# A nanobody against a bacterial nucleotidyltransferase domain

The surface we are looking at belongs to a bacterial nucleotidyltransferase domain-containing protein. It spans helices, strands and nearby loops, where exposed hydrophobic side chains sit among charged ones. Every structure and every verdict on binding here came from computation, with nothing measured at the bench.

Here is the target: MAKKKIKTIIEYLKNLLEKRGFEIDKIILFGSYVRGNYREDSDVDIVVISKDFSGKDIFERAKMLGDIEWLLMEKFLIPLDIITMSPEDFKKGISPISQYAKEGEVIYG

And here is the starting nanobody, our binder: QVQLVESGGGLVQAGGSLRLSCTASGRTIYAYLNAWFRQAPGKEREFLATVFGRSGNTYYMDSVKGRFTISRDKGKNTVYLQMDSLKPEDTAVYYCTALVSGRGPEEYWGQGTQVTVSS

A model of the two together, with the target as the first chain:
């Protein structure tokens, strides 16, 4: 996937989140794509870090995103995982997702 | 109409293991993420673990991390919860869930399966 296309996707995502009232701390690109070991069937993983996710489980956070995943698929035709994280979870760094996010490329924030 | 159906619950001794299964009945659905919850009598429903449908990334609450494993059978629309090192405090009704992405996200819940861990 071209770097330019990923940047466009993240700008679109950022705009959607801001219009819905989210305060975004960081958006991070991570996973096999960032580590240089990606394959054609690899997914693109995006982490959105926001204090608005504090105190909620990941299922609740996914519901807070509403139709964002669908809108991204419709516009870009790319399957994306949007992983949500509080700043506290990111700082802790003990979960598998926190580990992946720390290895990722910060695109915004 | 889609319904999630849990199975695999039962009575087990402390330290034992159980494997719960969750299968969509009716049409096949592609879940954005699947999760397991539980509810003990008189308590609030508790989130336990989740798995993303595309990446397979998993998340666990500290209370079950290292003891429970969520997984998914890609070809069969089935989600599992492997529960090891069970404790009496794990006694609850266990529910599987699916969140399906779309113009209006759809949230599905199973009917629940009882897990009872005796001391």
């Amino acid at each position: 996937m071209a770097k330019k296309k990923i940047k466009t996707i993240i700008e679109y995502l950022k705009n959607l989140l801001e219009k819905r009232g989210f305060e975004i701390d960081k958006i991070i690109l991570f996973g096999s794509y960032v580590r240089g070991n990606y394959r054609e069937d690899s997914d693109v993983d995006i982490v959105v870090i926001s204090k608005d996710f504090s105190g909620k489980d990941i299922f609740e956070r996914a519901k807070m995103l509403g139709d964002i995943e669908w809108l991204l698929m419709e516009k870009f035709l790319i399957p994306l995982d949007i992983i949500t994280m509080s700043p506290e979870d990111f700082k802790k760094g003990i979960s598998p997702i926190s580990q992946y996010a720390k290895e990722g490329e910060v695109i915004y924030g | 109409q889609v319904q999630l159906v849990e199975s695999g619950g039962g009575l087990v001794q402390a330290g034992g293991s159980l494997r719960l299964s969750c299968t969509a009945s009716g049409r096949t659905i592609y879940a954005y993420l699947n999760a397991w919850f539980r509810q003990a009598p008189g308590k609030e429903r508790e989130f336990l673990a989740t798995v993303f449908g595309r990446s397979g990334n998993t998340y666990y609450m500290d209370s079950v991390k290292g003891r429970f494993t969520i997984s998914r059978d890609k070809g069969k629309n089935t989600v599992y919860l492997q529960m090891d090192s069970l404790k009496p405090e794990d006694t609850a009704v266990y529910y599987c869930t699916a969140l399906v992405s779309g113009r209006g996200p759809e949230e599905y819940w199973g009917q629940g399966t009882q897990v009872t861990v005796s001391s």

Numbering runs sequentially along each chain, without an antibody scheme. At the start, binder residues from CDR1, CDR3 and the framework surrounded target Phe59. CDR2 lay across target Ile58 and the strand carrying Asp81, while CDR3 reached target Glu69 and Trp70. Each design was made from, and compared with, the best so far, which we will call the parent.

## Around target Phe59 and Ile58

T97F, applied to the starting nanobody, yielded a far looser predicted binder. Thr97 in CDR3 had rested against target Phe59, and the variant could not be placed reliably. A phenyl ring may have been too bulky for a spot that a small threonine occupied.

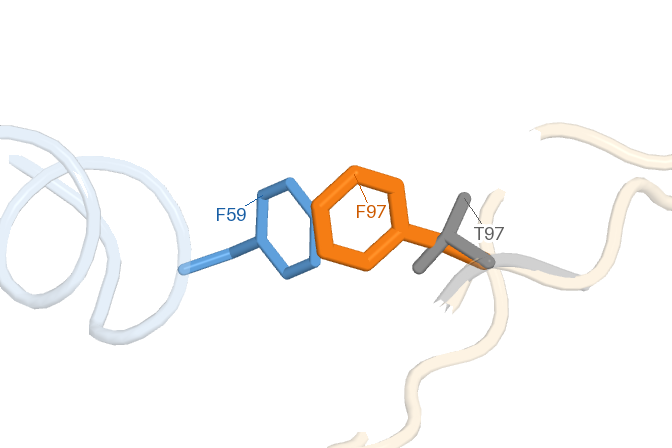
T97F laid onto the parent's pose beside target Phe59, with the old side chain gray, the new one orange and target residues blue. Only one of the repeated predictions is pictured each time, with dashes for its possible hydrogen bonds; only those that persist from model to model count as bonds in the text.

Once F52Y+A98N was introduced, the nanobody became a much weaker binder in the prediction, with no dependable pose. Binder Phe52 had lain against target Ile58, Asp81 and Ile83, while binder Ala98 only grazed target Phe59. Both edits added polar groups, which are costly to bury, but this design could not separate their effects.

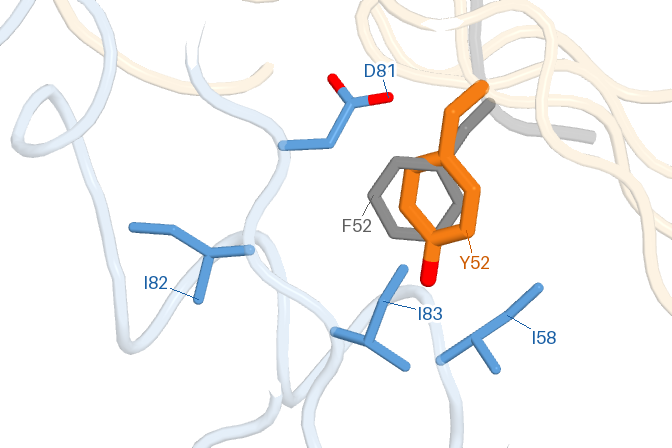
F52Y beside target Ile58, Asp81, Ile82 and Ile83.

Computationally, the binder carrying L33P bound far less favorably than the parent. Leu33 in CDR1 had touched target Phe59, and with proline the binding geometry became uncertain. Proline restricts the backbone and lacks an amide hydrogen, so it may have distorted CDR1 besides removing leucine's contact.

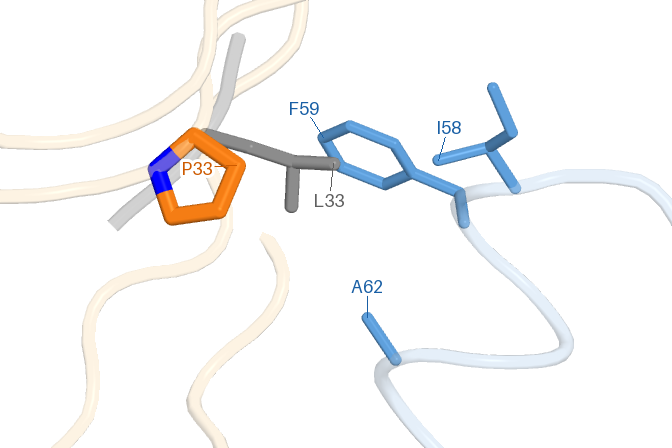
L33P beside target Ile58, Phe59 and Ala62.

## The target strands and the neighboring helices

With R54H+N57I in place, predicted binding rose, and this design became the parent. Binder Arg54 had formed a salt bridge with target Glu69 and touched Pro79. Histidine gave up the bridge but lay along target Pro79, Leu80 and Asp81, its backbone hydrogen bonding to Asp81. Binder Asn57 had hardly reached the target, whereas isoleucine met a hydrophobic patch of target Phe30, Ile97 and Tyr100. Either change in packing could have supplied the gain.

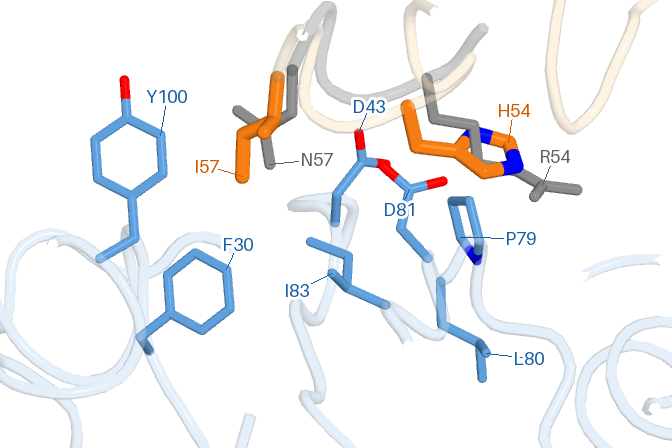
R54H+N57I among target Phe30, Pro79, Leu80, Asp81 and Tyr100.

When the G53S+G102S variant was modelled, it bound about as before, so the parent stayed. Binder position 53 still only brushed target Asp81. Binder Ser102 gained a backbone hydrogen bond to target Trp70, which perhaps merely replaced a bond to water.

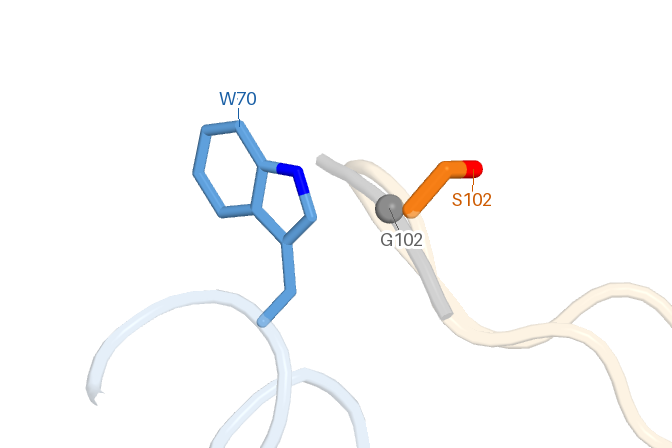
G102S beside target Trp70.

For S55T, predicted binding was lower. Binder Ser55 had hydrogen bonded to target Asp81 through both backbone and side chain. Threonine kept those bonds, added a backbone bond to target Asp43 and pressed against both aspartates. These extra contacts did not explain the loss, although a methyl group may sit poorly between carboxylates.

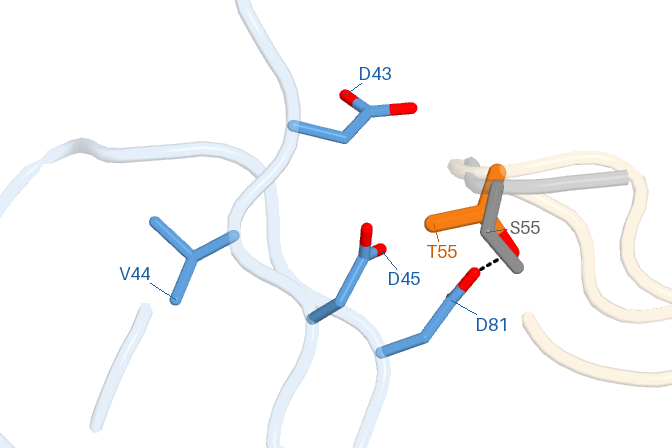
S55T beside target Asp43, Val44, Asp45 and Asp81.

Y32F+Y59T, applied to the parent, gave a binder expected to hold more loosely. Binder position 32 still touched target Glu69 without its hydroxyl. Binder Tyr59 had spanned target Ile58, Ser95 and Ile97, but threonine reached only Ile97. That shorter reach was a plausible cause, though neither edit was tested alone.

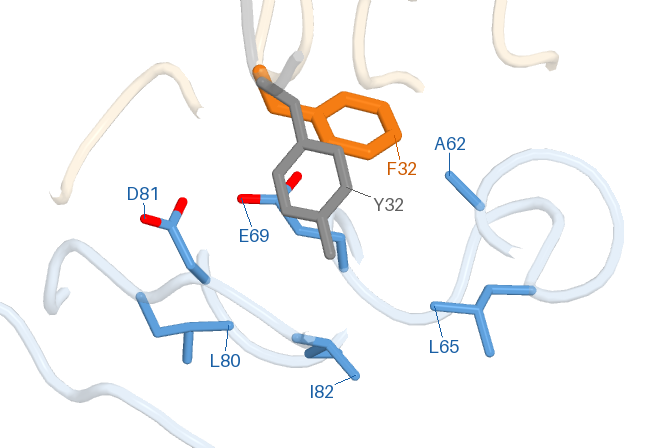
Y32F near target Ala62, Leu65, Glu69 and Ile82.

Once I57L+T97I went in, the modelled interaction became weaker. Binder Leu57 kept target Phe30 and Tyr100 but lost target Ile97, suggesting that the position of the side chain's branch mattered. The binder's new Ile97 still met target Phe59, and its added bulk could also have contributed.

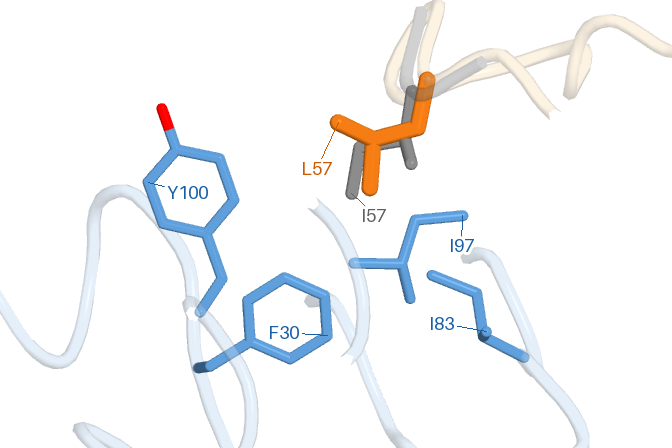
I57L beside target Phe30, Ile83, Ile97 and Tyr100.

In the calculations, the binder carrying T50D+I57V compared very unfavorably with the parent and found no convincing placement. Binder Thr50 had sat against target Ile58, so aspartate probably put a charge against a hydrophobic surface. Valine also offered less side chain to the patch around target Phe30.

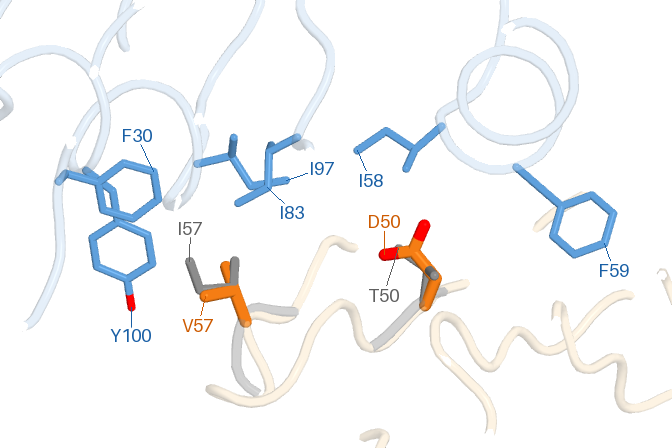
T50D+I57V laid onto the parent's pose, near target Phe30, Ile58, Phe59, Ile97 and Tyr100.

## The helical face and the adjoining strand

With Y32K+R103P in place, computed binding rose, and both edits were carried forward. Binder Tyr32 had simply leaned on target Glu69. Lysine kept that contact, formed a salt bridge with it, and hydrogen bonded to the backbone of target Ala62 and Gly66. A flexible amine suits such a cluster of oxygen atoms. Binder Pro103 touched target Trp70 as arginine had, so the contacts pointed toward lysine, though they could not exclude help from proline.

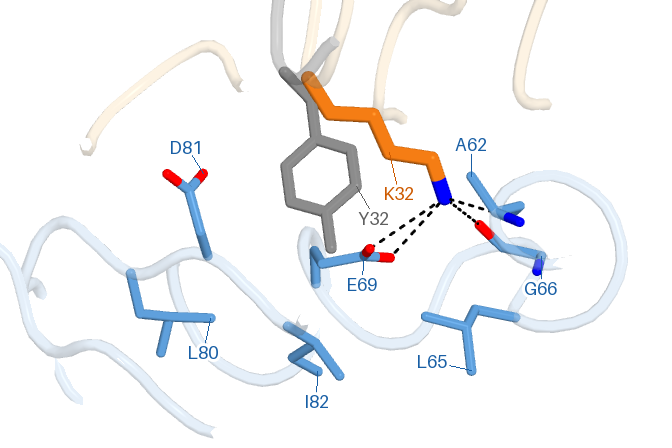
Y32K among target Ala62, Leu65, Gly66 and Glu69.

As the L33M+L99Y variant, the nanobody was predicted to bind far more loosely. Binder Met33 retained target Phe59 and Ala62, and binder Tyr99 added target Phe59 to leucine's contacts with Ala62 and Lys63. However, binder Lys32 lost its packing against target Ala62 and its bond to Gly66. The new side chains may have disturbed this neighbor.

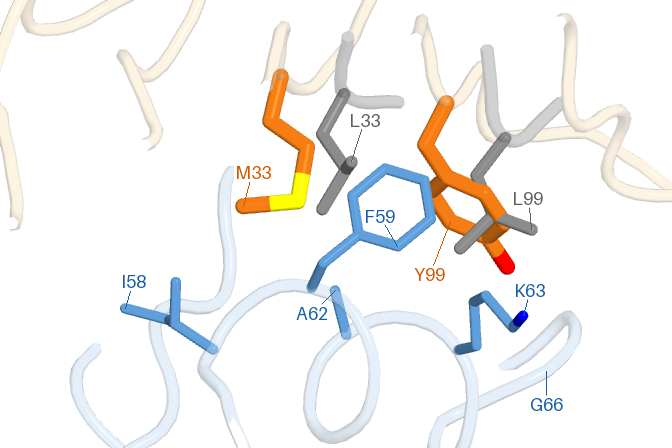
L33M+L99Y beside target Phe59, Ala62, Lys63 and Gly66.

For F52Y+P103T, expected binding was steady, and the parent was kept. Binder Tyr52 covered target Ile58, Asp81 and Ile83 just as phenylalanine had, and binder Thr103 still met target Trp70. This tolerance cast suspicion on A98N in the earlier F52Y+A98N design, although the parent had since changed.

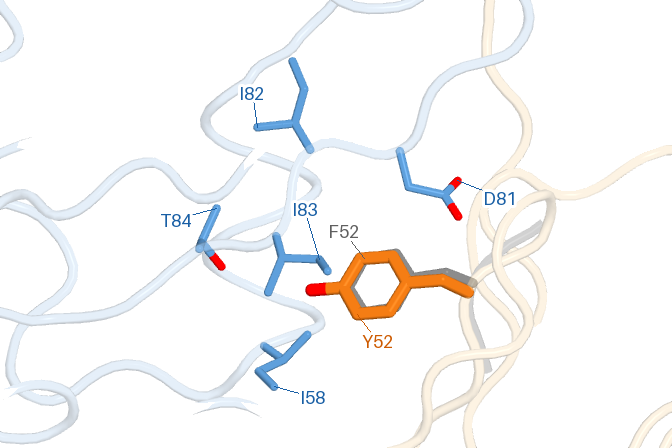
F52Y beside target Ile58, Asp81, Ile83 and Thr84.

A31T, applied alone, yielded a tighter predicted binder, which became the parent. Neither alanine nor threonine made lasting contact with the target. Next door, however, binder Tyr30 now settled against target Glu69 and Met73 and hydrogen bonded to the backbone of target Leu80. The effect therefore seemed indirect, perhaps a change in the shape of CDR1.

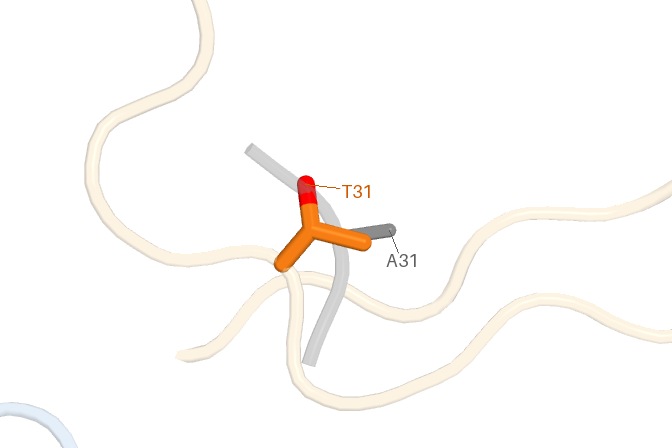
A31T, with no target residue close enough to be drawn.

Once Y30F+H54G was introduced, predicted binding became much weaker. Binder Phe30 lost tyrosine's hold on target Glu69, Trp70, Met73 and Leu80, and binder Ser101 lost its hydrogen bonds to target Gly66, Glu69 and Trp70. Binder Gly54 only skimmed target Asp43 and Asp81, giving up histidine's fit along the strand. Any of these losses might have mattered.

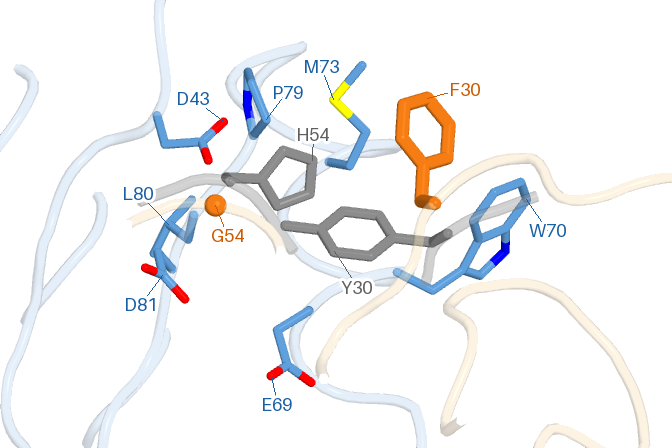
Y30F+H54G near target Glu69, Trp70, Met73, Pro79, Leu80 and Asp81.

Computationally, the binder carrying only Y30F bound comparably to the parent, which stayed. Binder position 30 again disengaged, and binder Ser101 again lost bonds to target Gly66 and Glu69. This implicated H54G in the preceding large loss. It also meant that the contacts of binder Tyr30 did not readily explain the benefit of A31T.

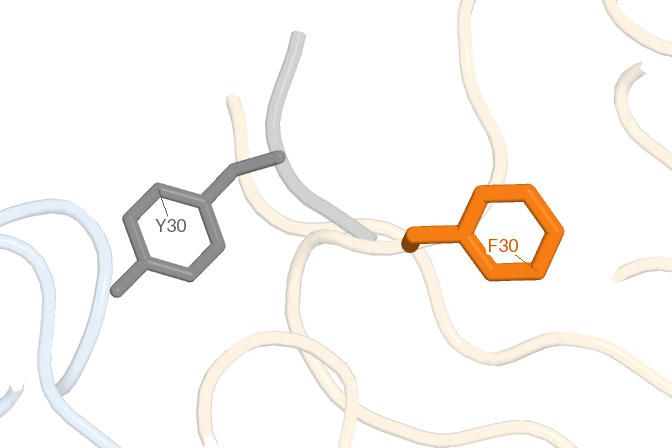
Y30F, with the parent laid onto the new pose and no target residue near enough to be drawn.

With L99V in place, modelled binding fell. Binder Val99 touched target Phe59, Ala62 and Lys63, as leucine had, so no lost partner accounted for the drop. The shorter side chain may have filled the space less snugly.

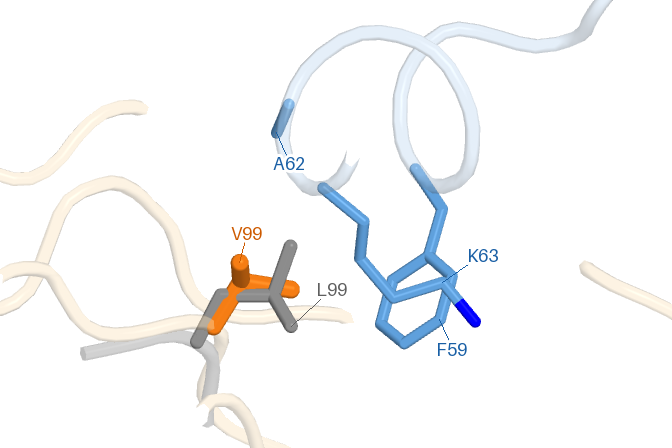
L99V beside target Phe59, Ala62 and Lys63.

## The whole interface

The best design carried A31T+Y32K+R54H+N57I+R103P. It was predicted to bind far better than the starting nanobody, with moderate confidence in the modelled interface.

Here is its sequence: QVQLVESGGGLVQAGGSLRLSCTASGRTIYTKLNAWFRQAPGKEREFLATVFGHSGITYYMDSVKGRFTISRDKGKNTVYLQMDSLKPEDTAVYYCTALVSGPGPEEYWGQGTQVTVSS

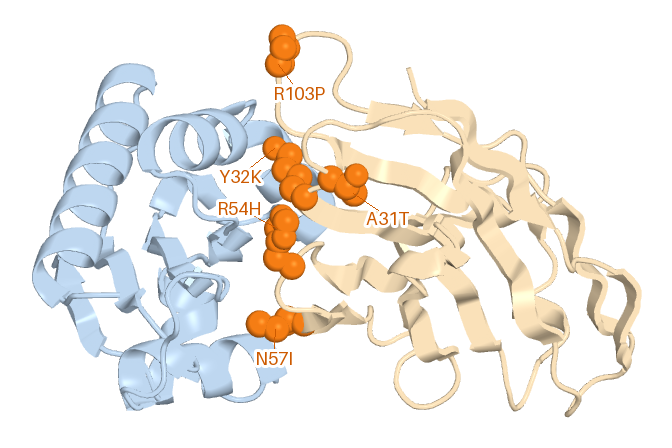
The final complex, with the target pale blue, the binder pale orange and side chains that differ from the start as orange spheres.

So what did this target want? The predictions favored a closely fitted, largely hydrophobic surface around target Ile58 and Phe59, supplied by binder Leu33, Ala35, Phe37, Phe47, Thr50 and Leu99, with an aromatic ring at position 52. Along the target's Asp81 strand, they favored binder His54 and a small hydrogen-bonding Ser55. Binder Ile57 and Tyr59 covered the hydrophobic patch around target Ile97.

On the helical face, the favored designs offered target Glu69 a positive partner, binder Lys32, while binder Thr31 seemed to help indirectly. The binder's position 103 and the hydroxyl of its Tyr30 appeared less demanding.

Single edits argued against proline at binder position 33, threonine at 55, phenylalanine at 97 and valine at 99. Paired edits warned, less directly, against a negative charge at 50, glycine at 54, a short side chain at 59, asparagine at 98 and extra bulk at 99. Overall, the predictions favored side chains matched in size and polarity to their patch of the target, and added contacts alone were no guarantee of a gain.